Designing a minibinder against a SnoaL-like domain-containing protein

The starting design is a 71-residue helical minibinder that rests its first two helices against the target, a SnoaL-like domain-containing protein from Sphingomonadaceae. No binding measurements enter here: every structure and outcome is computed.

Target sequence: MTETAVADTLAIQRLKAIYCEGADLLPTDAERAAEVLTSVFTADATADYGAGLLEGREAIVGFLVSQISPVRAWLWHAIHSPLIDVDGDDAEARWTIVAMMRDKGSETIERAYGRYADRLIRTPDGWRIAAMRWIEEARA

Starting binder sequence: MKEKKKFKLFKLVLAAFKYQINFFKKNPEDPEAPKKAYRDFKNSYKFLRKAGFKISKKDLLLEMLYLFFYQ

Predicted starting complex, target first:
């Protein structure tokens, strides 16, 4: 239904925004970040940040809290330009993202420009990310 | 209360170790694998200590080696 498709699109946009808020918490509140990030993935979700495939929600969240939290002093994601295609209980979505970060001990803010390409599924508790791929376009 | 949350974070770190070990076993010829493993270990140690999980570097290393050889 058209009304259902609109609601699903809004829910998926909200879900990705929650992911970005969780990721942005990694430097300053890793425990809360882990809670938020756990809430957005399916249990068997996969993620590819460019160095191979992480399999399972616990591995994804564990990687993020153990490899981002102790390294970054500050992290911020700006998402925009959503392209969301809903097909029943499945969806594919892409965003353009600028990730900005400053490492501990550095005064330099680095920027990574890229896209997320996600597959999402509707669960009894709402939409969740089932697969996520980071596609870096540029770095400055 | 805090102890329960600390153990939950420790389990997440172990889940990431298991994945990284399985990746190494499937990609034994990656020349950067030892450097990545050491960097990842150091970051994980820093994370667990900051979160208040009291574990020595030696004990964390033994846990990682156990997972590599016995999982």
């Amino acid at each position: 239904m058209t009304e259902t498709a609109v609601a699903d699109t809004l829910a998926i946009q909200r879900l990705k925004a929650i992911y970005c808020e969780g990721a942005d918490l990694l430097p300053t509140d890793a425990e809360r970040a882990a809670e938020v990030l756990t809430s957005v993935f399916t249990a068997d979700a996969t993620a590819d940040y460019g160095a191979g495939l992480l399999e399972g929600r616990e591995a994804i969240v564990g990687f993020l809290v153990s490899q981002i939290s102790p390294v970054r002093a500050w992290l911020w994601h700006a998402i925009h330009s959503p392209l969301i295609d809903v097909d029943g209980d499945d969806a594919e979505a892409r965003w353009t993202i600028v990730a900005m970060m400053r490492d501990k001990g550095s005064e330099t803010i680095e920027r990574a420009y890229g896209r997320y390409a996600d597959r999402l599924i509707r669960t009894p508790d709402g939409w969740r990310i089932a697969a996520m791929r980071w596609i870096e376009e540029a770095r400055a | 209360m805090k102890e329960k949350k600390k153990f939950k974070l420790f389990k997440l770190v172990l889940a990431a170790f298991k994945y990284q070990i399985n990746f190494f076993k499937k990609n034994p010829e990656d020349p950067e694998a030892p450097k990545k493993a050491y960097r990842d270990f150091k970051n994980s140690y820093k994370f667990l200590r900051k979160a208040g999980f009291k574990i020595s570097k030696k004990d964390l290393l033994l846990e990682m080696l156990y997972l590599f050889f016995y999982q």

The binder's first helix lies along target residues Glu58 to Phe63 and reaches the loop carrying Leu53 and Leu54. Its second helix meets the target around Gln67 and Pro70. Each candidate carries mutations in the binder and is compared with the baseline, the best design so far.

Candidate 1. Phenylalanine 47, in the second helix, sits against target Ala30, Val65, Ser66, Ser69 and Pro70. Is phenylalanine 47 to leucine predicted to bind better, worse or the same? Result: Worse. No reliable bound arrangement emerges. Leucine is also hydrophobic, but probably cannot cover this patch as a broad, flat ring does.

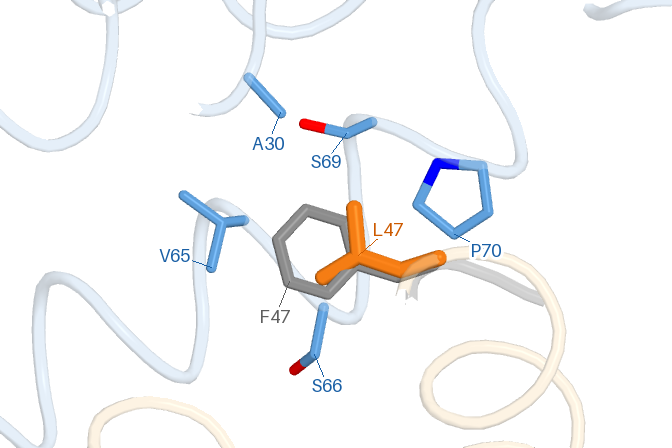
Phenylalanine 47 to leucine near target Ala30, Val65, Ser66, Ser69 and Pro70, with the old side chain gray, the new one orange and target residues blue. Throughout, dashed lines are the polar contacts of just the one model drawn; a bond that most other predictions lack is treated as absent in the text.

Candidate 2. In the first helix, Leu12 touches target Glu58 and Val61, and Tyr19 touches target Leu53 and Leu54. Which way does predicted affinity move with leucine 12 to serine plus tyrosine 19 to tryptophan? Result: Downward. The model cannot place the binder with confidence. Serine's polarity or tryptophan's bulk could be responsible, but the two cannot be separated.

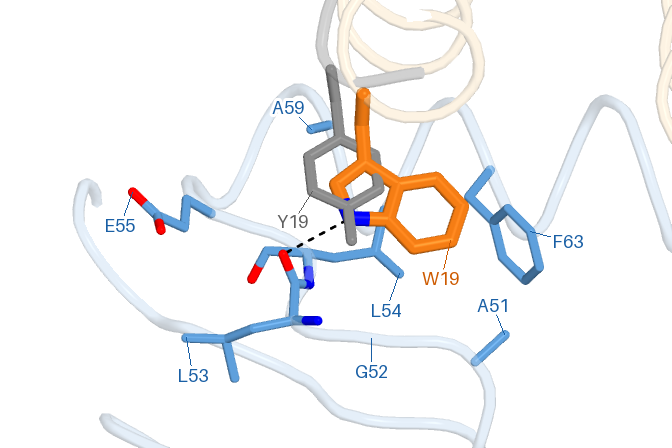
Tyrosine 19 to tryptophan beside target Ala51 to Glu55, Ala59 and Phe63.

Candidate 3. Tyr19 rests on the target's loop leucines, while Phe68, in the third helix, has no lasting target contact. Does tyrosine 19 to methionine, with phenylalanine 68 to tyrosine, reduce the predicted hold? Result: No, it becomes firmer, and this pair enters the baseline. Met19 lies against target Leu54 and Glu55, and Tyr68 makes no lasting contact either. Binder Val13, Ala16 and Phe23 gain target Ser66, Ala59 and Gly52 respectively, while binder Asn43 loses Pro70. Flexible methionine may let the helix settle, though neither mutation is tested alone.

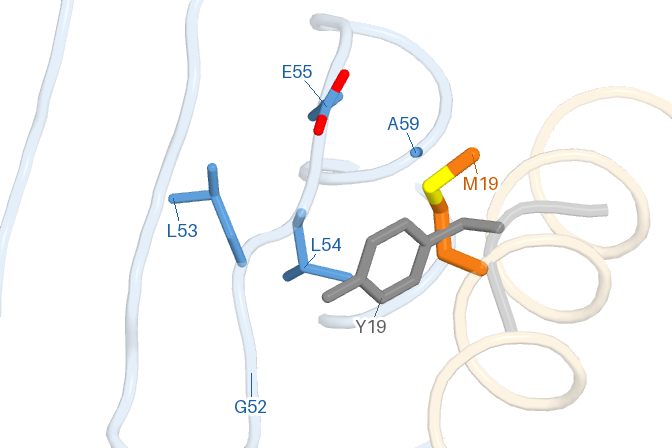
Tyrosine 19 to methionine beside target Gly52 to Glu55 and Ala59.

Candidate 4. Binder Ala16 nestles against target Ala59, Gly62 and Phe63, and Phe47 covers the patch from Val65 to Pro70. Does alanine 16 to isoleucine, with phenylalanine 47 to histidine, raise predicted binding? Result: It doesn't; it lowers it greatly. No dependable complex appears. Branched isoleucine may crowd a tight spot, and histidine offers a smaller, more polar ring. Either could contribute.

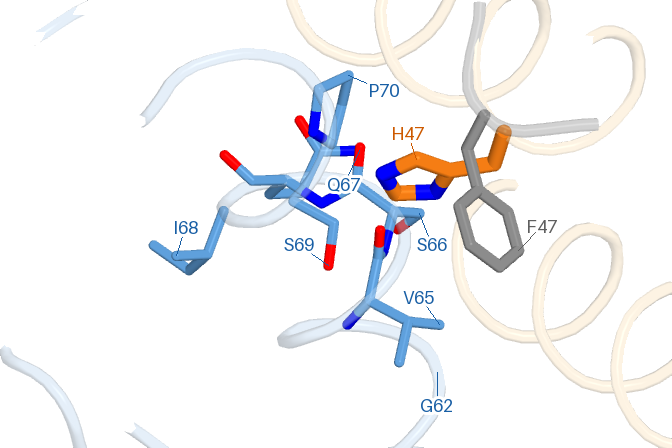
Phenylalanine 47 to histidine, laid onto the baseline's pose, near target Gly62 and Val65 to Pro70.

Candidate 5. Binder Leu12 leans on target Glu58 and Val61. Is leucine 12 to glutamate favourable or unfavourable for predicted binding? Result: Strongly unfavourable. The binder's placement becomes uncertain. A negative charge here would probably repel Glu58 and make a poor neighbour for nonpolar Val61.

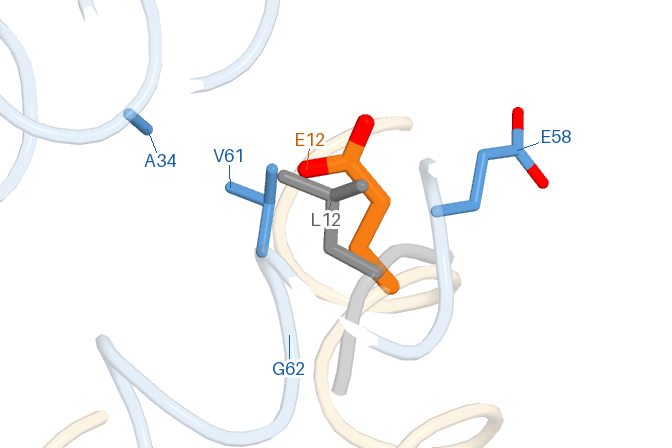
Leucine 12 to glutamate, laid onto the baseline's pose, near target Ala34, Glu58, Val61 and Gly62.

Candidate 6. The ring of binder Phe47 spans target Ala30, Val65, Ser66, Ser69 and Pro70. Is phenylalanine 47 to glutamine expected to bind better, worse or the same? Result: Much worse. The model finds no convincing fit. Glutamine is narrow and polar, and taken with leucine's result, this suggests that both aromatic shape and nonpolar surface matter.

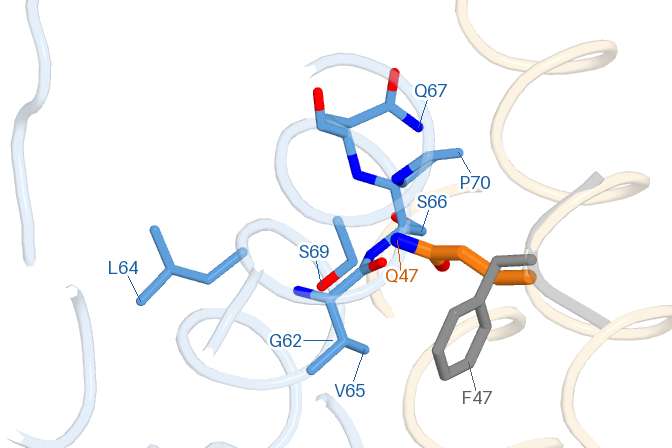
Phenylalanine 47 to glutamine, laid onto the baseline's pose, near target Val65, Ser66, Gln67, Ser69 and Pro70.

Candidate 7. Lys50, in the second helix, lies near target Lys104, which is also positive. Where does computed affinity go with lysine 50 to proline? Result: Sharply downward. The complex is no longer reliably modelled. Proline removes the like charge but lacks a backbone hydrogen-bond donor, so it may distort the helix that presents Phe47.

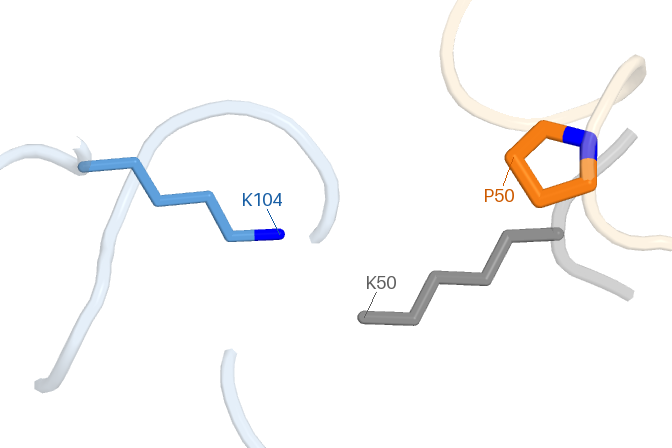
Lysine 50 to proline near target Lys104.

Candidate 8. Binder Leu12 still contacts target Glu58 and Val61. Does leucine 12 to alanine weaken the modelled hold? Result: No, it strengthens it, and Ala12 joins the baseline. Alanine keeps Glu58 and gives up Val61. Binder Lys5 gains a salt bridge to target Glu35, while binder Met19 and Gln20 reach target Ala59 and Gln67 respectively. A small, uncharged, helix-favouring residue probably lets the whole helix sit more snugly.

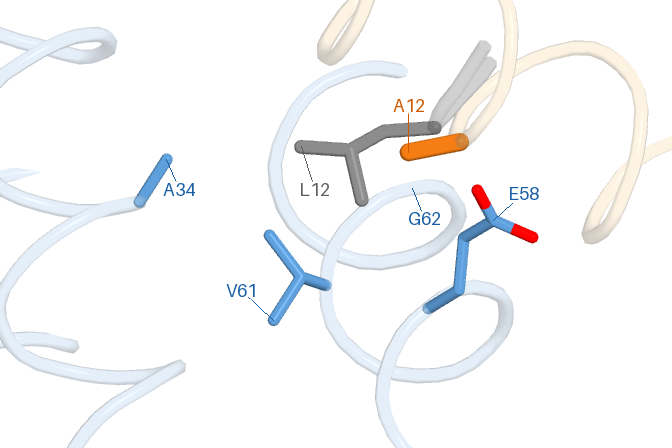
Leucine 12 to alanine near target Ala34, Glu58, Val61 and Gly62.

Candidate 9. Asp40, in the second helix, touches target Gln67 and shares a backbone hydrogen bond with it. Does aspartate 40 to serine raise predicted binding? Result: It does, and Ser40 is carried forward. The hydrogen bond survives without the packing. Binder Lys46 gains target Pro70, while binder Ala15 loses Glu58 and binder Phe23 loses Leu53 and Leu54. These mixed shifts do not clearly explain the gain, though shedding a charge at the interface may make it easier to bury.

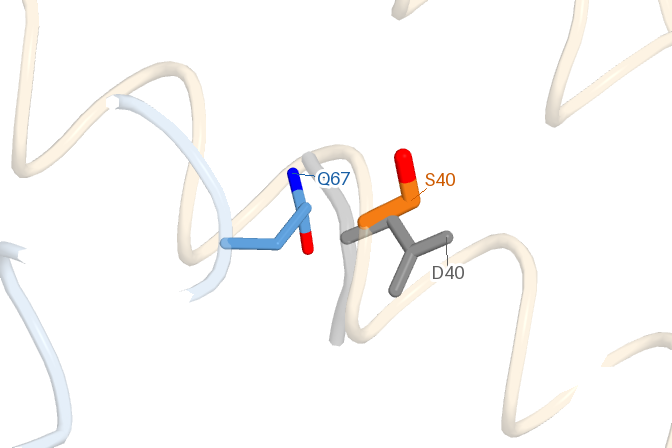
Aspartate 40 to serine beside target Gln67.

Candidate 10. Binder Met19 now reaches target Leu54, Glu55 and Ala59. Is methionine 19 to asparagine computed to be favourable or unfavourable? Result: Unfavourable. Asn19 keeps only Leu54, although binder Ala15 regains target Glu58. The shorter, polar side chain seems unable to bridge the target's loop and helix.

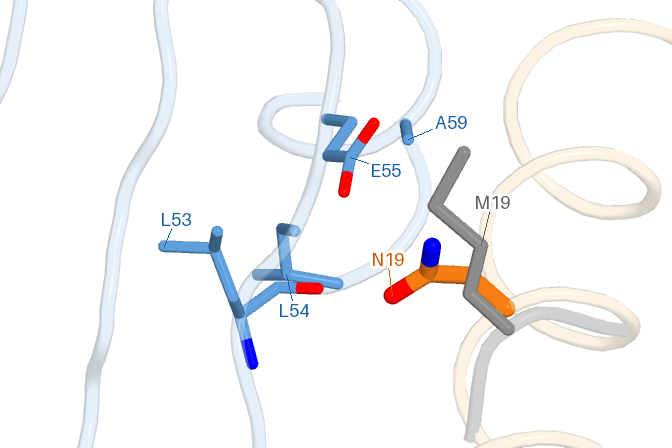
Methionine 19 to asparagine near target Leu53, Leu54, Glu55 and Ala59.

Candidate 11. Lys36, in the second helix, has no persistent target contact. Is lysine 36 to phenylalanine predicted to bind better, worse or the same? Result: Far worse. Phe36 makes no persistent contact either. Binder Leu9, Met19 and Gln20 lose packing with target Val65, Ala59 and Gln67 respectively, while binder Met1 and Ala15 gain Glu31 and Glu58. The effect looks indirect, and the contacts do not reveal its cause.

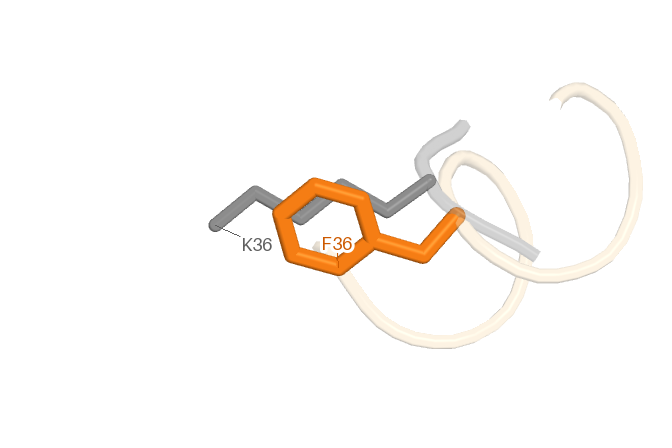
Lysine 36 to phenylalanine, with no target residue close enough to draw.

Candidate 12. Binder Lys2 has no regular target partner, while Met19 spans target Leu54, Glu55 and Ala59. Which way does predicted affinity move with lysine 2 to serine plus methionine 19 to asparagine? Result: Downward. Ser2 finds no partner, binder Met1 gains target Glu31, and Asn19 again touches only Leu54. The loss resembles that of asparagine alone, so position 19 is the likely cause.

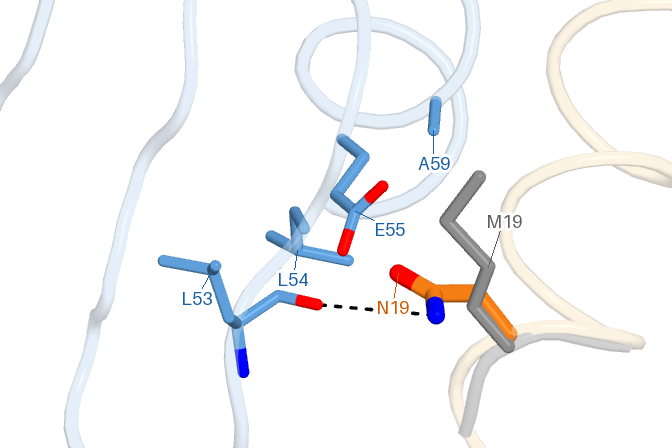
Methionine 19 to asparagine beside target Leu53 to Glu55 and Ala59.

Candidate 13. Ser44, in the second helix, hydrogen-bonds to target Gln67. Does serine 44 to glutamine reduce the expected hold? Result: Yes, greatly. No trustworthy binding position is found. Glutamine can form hydrogen bonds too, but is probably too long for the space serine occupies.

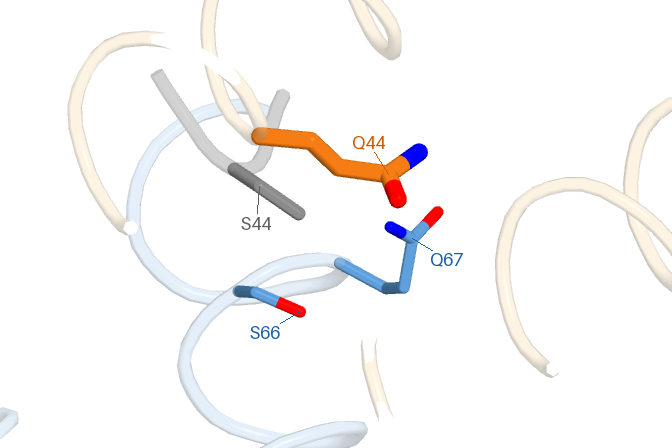
Serine 44 to glutamine near target Ser66 and Gln67.

Candidate 14. Lys46, in the second helix, rests against target Pro70. Does lysine 46 to glutamine raise computed binding? Result: It doesn't; binding is about flat, and the baseline stays. Gln46 only grazes Pro70, suggesting that neither this contact nor the positive charge contributes much.

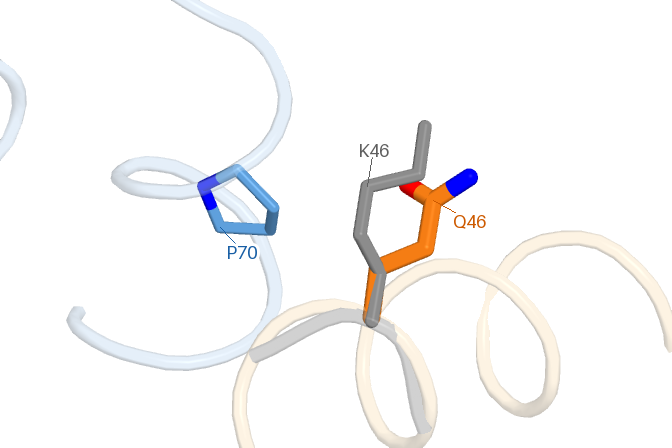
Lysine 46 to glutamine beside target Pro70.

Candidate 15. Lys11, in the first helix, brushes target Glu58. Is lysine 11 to glutamine favourable or unfavourable for predicted binding? Result: Neither; it looks neutral and is not kept. Gln11 brushes Glu58 just as lightly, and binder Phe24 gains target Ala51. The opposite charges apparently add little at such a glancing contact.

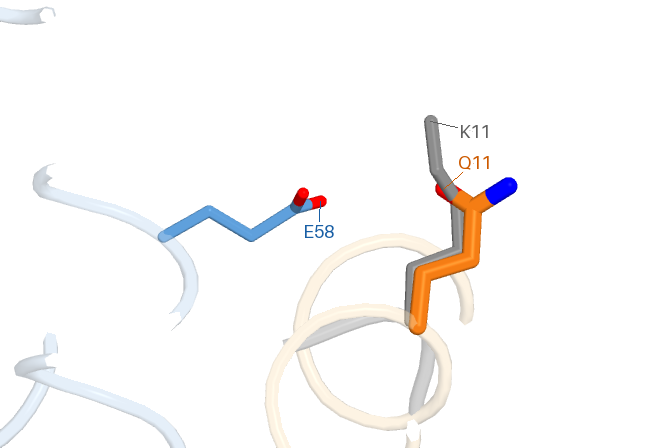
Lysine 11 to glutamine near target Glu58.

Candidate 16. Binder Ser44 offers its short hydroxyl side chain to target Gln67. Is serine 44 to arginine modelled to bind better, worse or the same? Result: Much worse. The hydrogen bond disappears, and Arg44 merely skims target Phe63, Ser66 and Gln67. As with glutamine, a long side chain seems not to fit here.

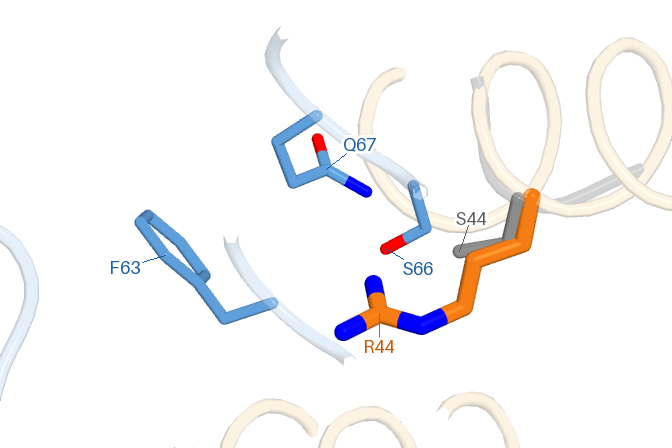
Serine 44 to arginine near target Phe63, Ser66 and Gln67.

Candidate 17. Binder Ala16 sits close against target Ala59, Gly62 and Phe63. Where does predicted affinity go with alanine 16 to methionine? Result: Steeply downward. Met16 keeps Gly62 and Phe63 but trades Ala59 for Gln67. Binder Ala15 gains target Glu58 and Ser40 adds a hydrogen bond to Gln67, yet binder Leu9, Met19 and Gln20 lose target Val65, Ala59 and Phe63 respectively. Glycine has no side chain and allows a close approach, so extra bulk opposite it probably wedges the helices apart.

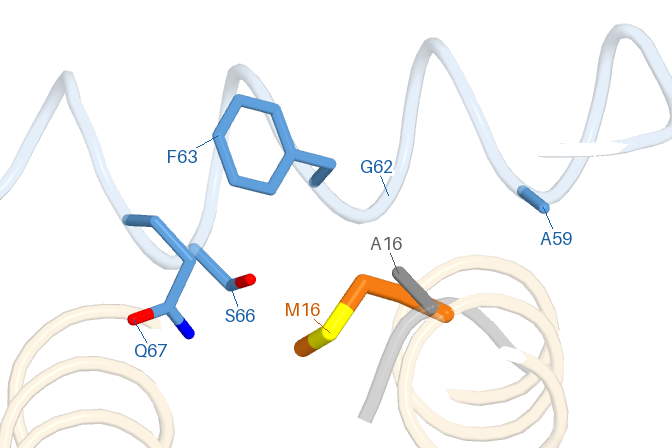
Alanine 16 to methionine near target Ala59, Gly62, Phe63, Ser66 and Gln67.

Candidate 18. Binder Met19 contacts target Leu54, Glu55 and Ala59, and Phe23, a helical turn along, covers target Ala51 and Gly52. Does methionine 19 to asparagine, with phenylalanine 23 to tyrosine, loosen the predicted hold? Result: Yes, the hold is reduced. Tyr23 keeps the same partners and binder Ala15 gains target Glu58, but Asn19 retains only Leu54. Asparagine's earlier result is enough to account for the drop.

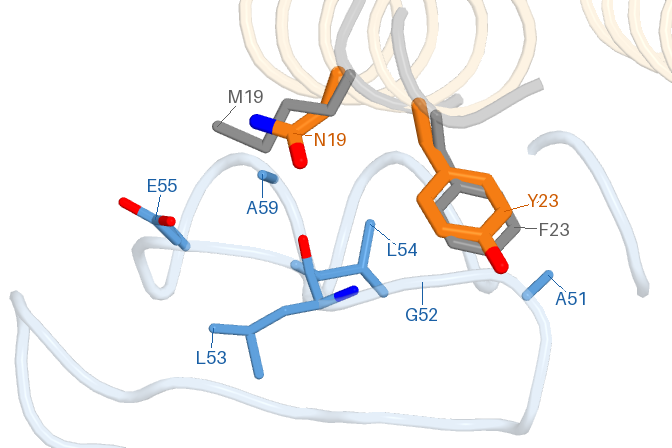
Methionine 19 to asparagine and phenylalanine 23 to tyrosine, near target Ala51 to Glu55 and Ala59.

Candidate 19. Binder Phe23 lies on target Ala51 and Gly52, and binder Lys50 neighbours target Lys104. Does phenylalanine 23 to tyrosine, with lysine 50 to glutamate, raise predicted binding? Result: It doesn't; binding is essentially level, and the baseline stands. Tyr23 preserves the loop contacts, while Glu50 only just reaches target Pro70 and Lys104, with no salt bridge. Both changes seem tolerated, though opposing effects could cancel.

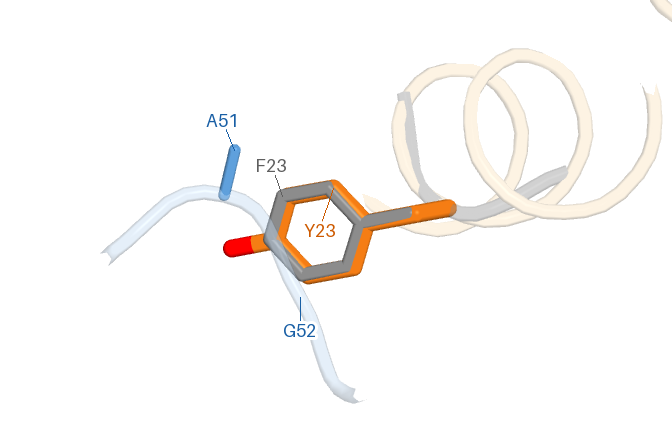
Phenylalanine 23 to tyrosine beside target Ala51 and Gly52.

The best design overall is candidate 9, which carries leucine 12 to alanine, tyrosine 19 to methionine, aspartate 40 to serine and phenylalanine 68 to tyrosine. It is predicted to bind far better than the start, with a confidently modelled interface.

Final binder sequence: MKEKKKFKLFKAVLAAFKMQINFFKKNPEDPEAPKKAYRSFKNSYKFLRKAGFKISKKDLLLEMLYLYFYQ

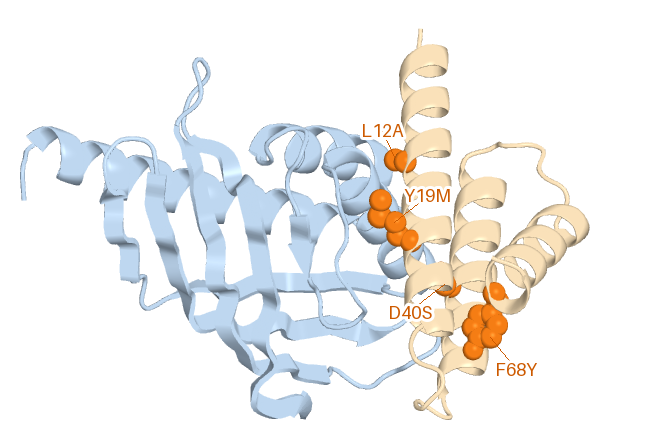
The final complex, with the target pale blue, the binder pale orange and the side chains that differ from the start as orange spheres.

Against this target, the predictions favour a close fit with small residues where the helices meet. On the binder's first helix, that means alanine at 12 and 16, facing target Glu58 to Phe63. Toward the target's loop, they favour methionine over asparagine at 19 and are consistent with either phenylalanine or tyrosine at 23. Binder Lys5 adds a salt bridge to target Glu35.

On the second helix, they favour phenylalanine at 47, over target Val65 to Pro70, and serine at 40 and 44. These positions join binder Gln20 and Asn43 in hydrogen bonding to target Gln67. Binder positions 11 and 46 accept glutamine with little predicted change.

The predictions argue against negative charge at binder position 12, bulk at 16, long side chains at 44, giving up phenylalanine at 47, proline at 50 and phenylalanine at 36, even though that last position has no steady contact with the target.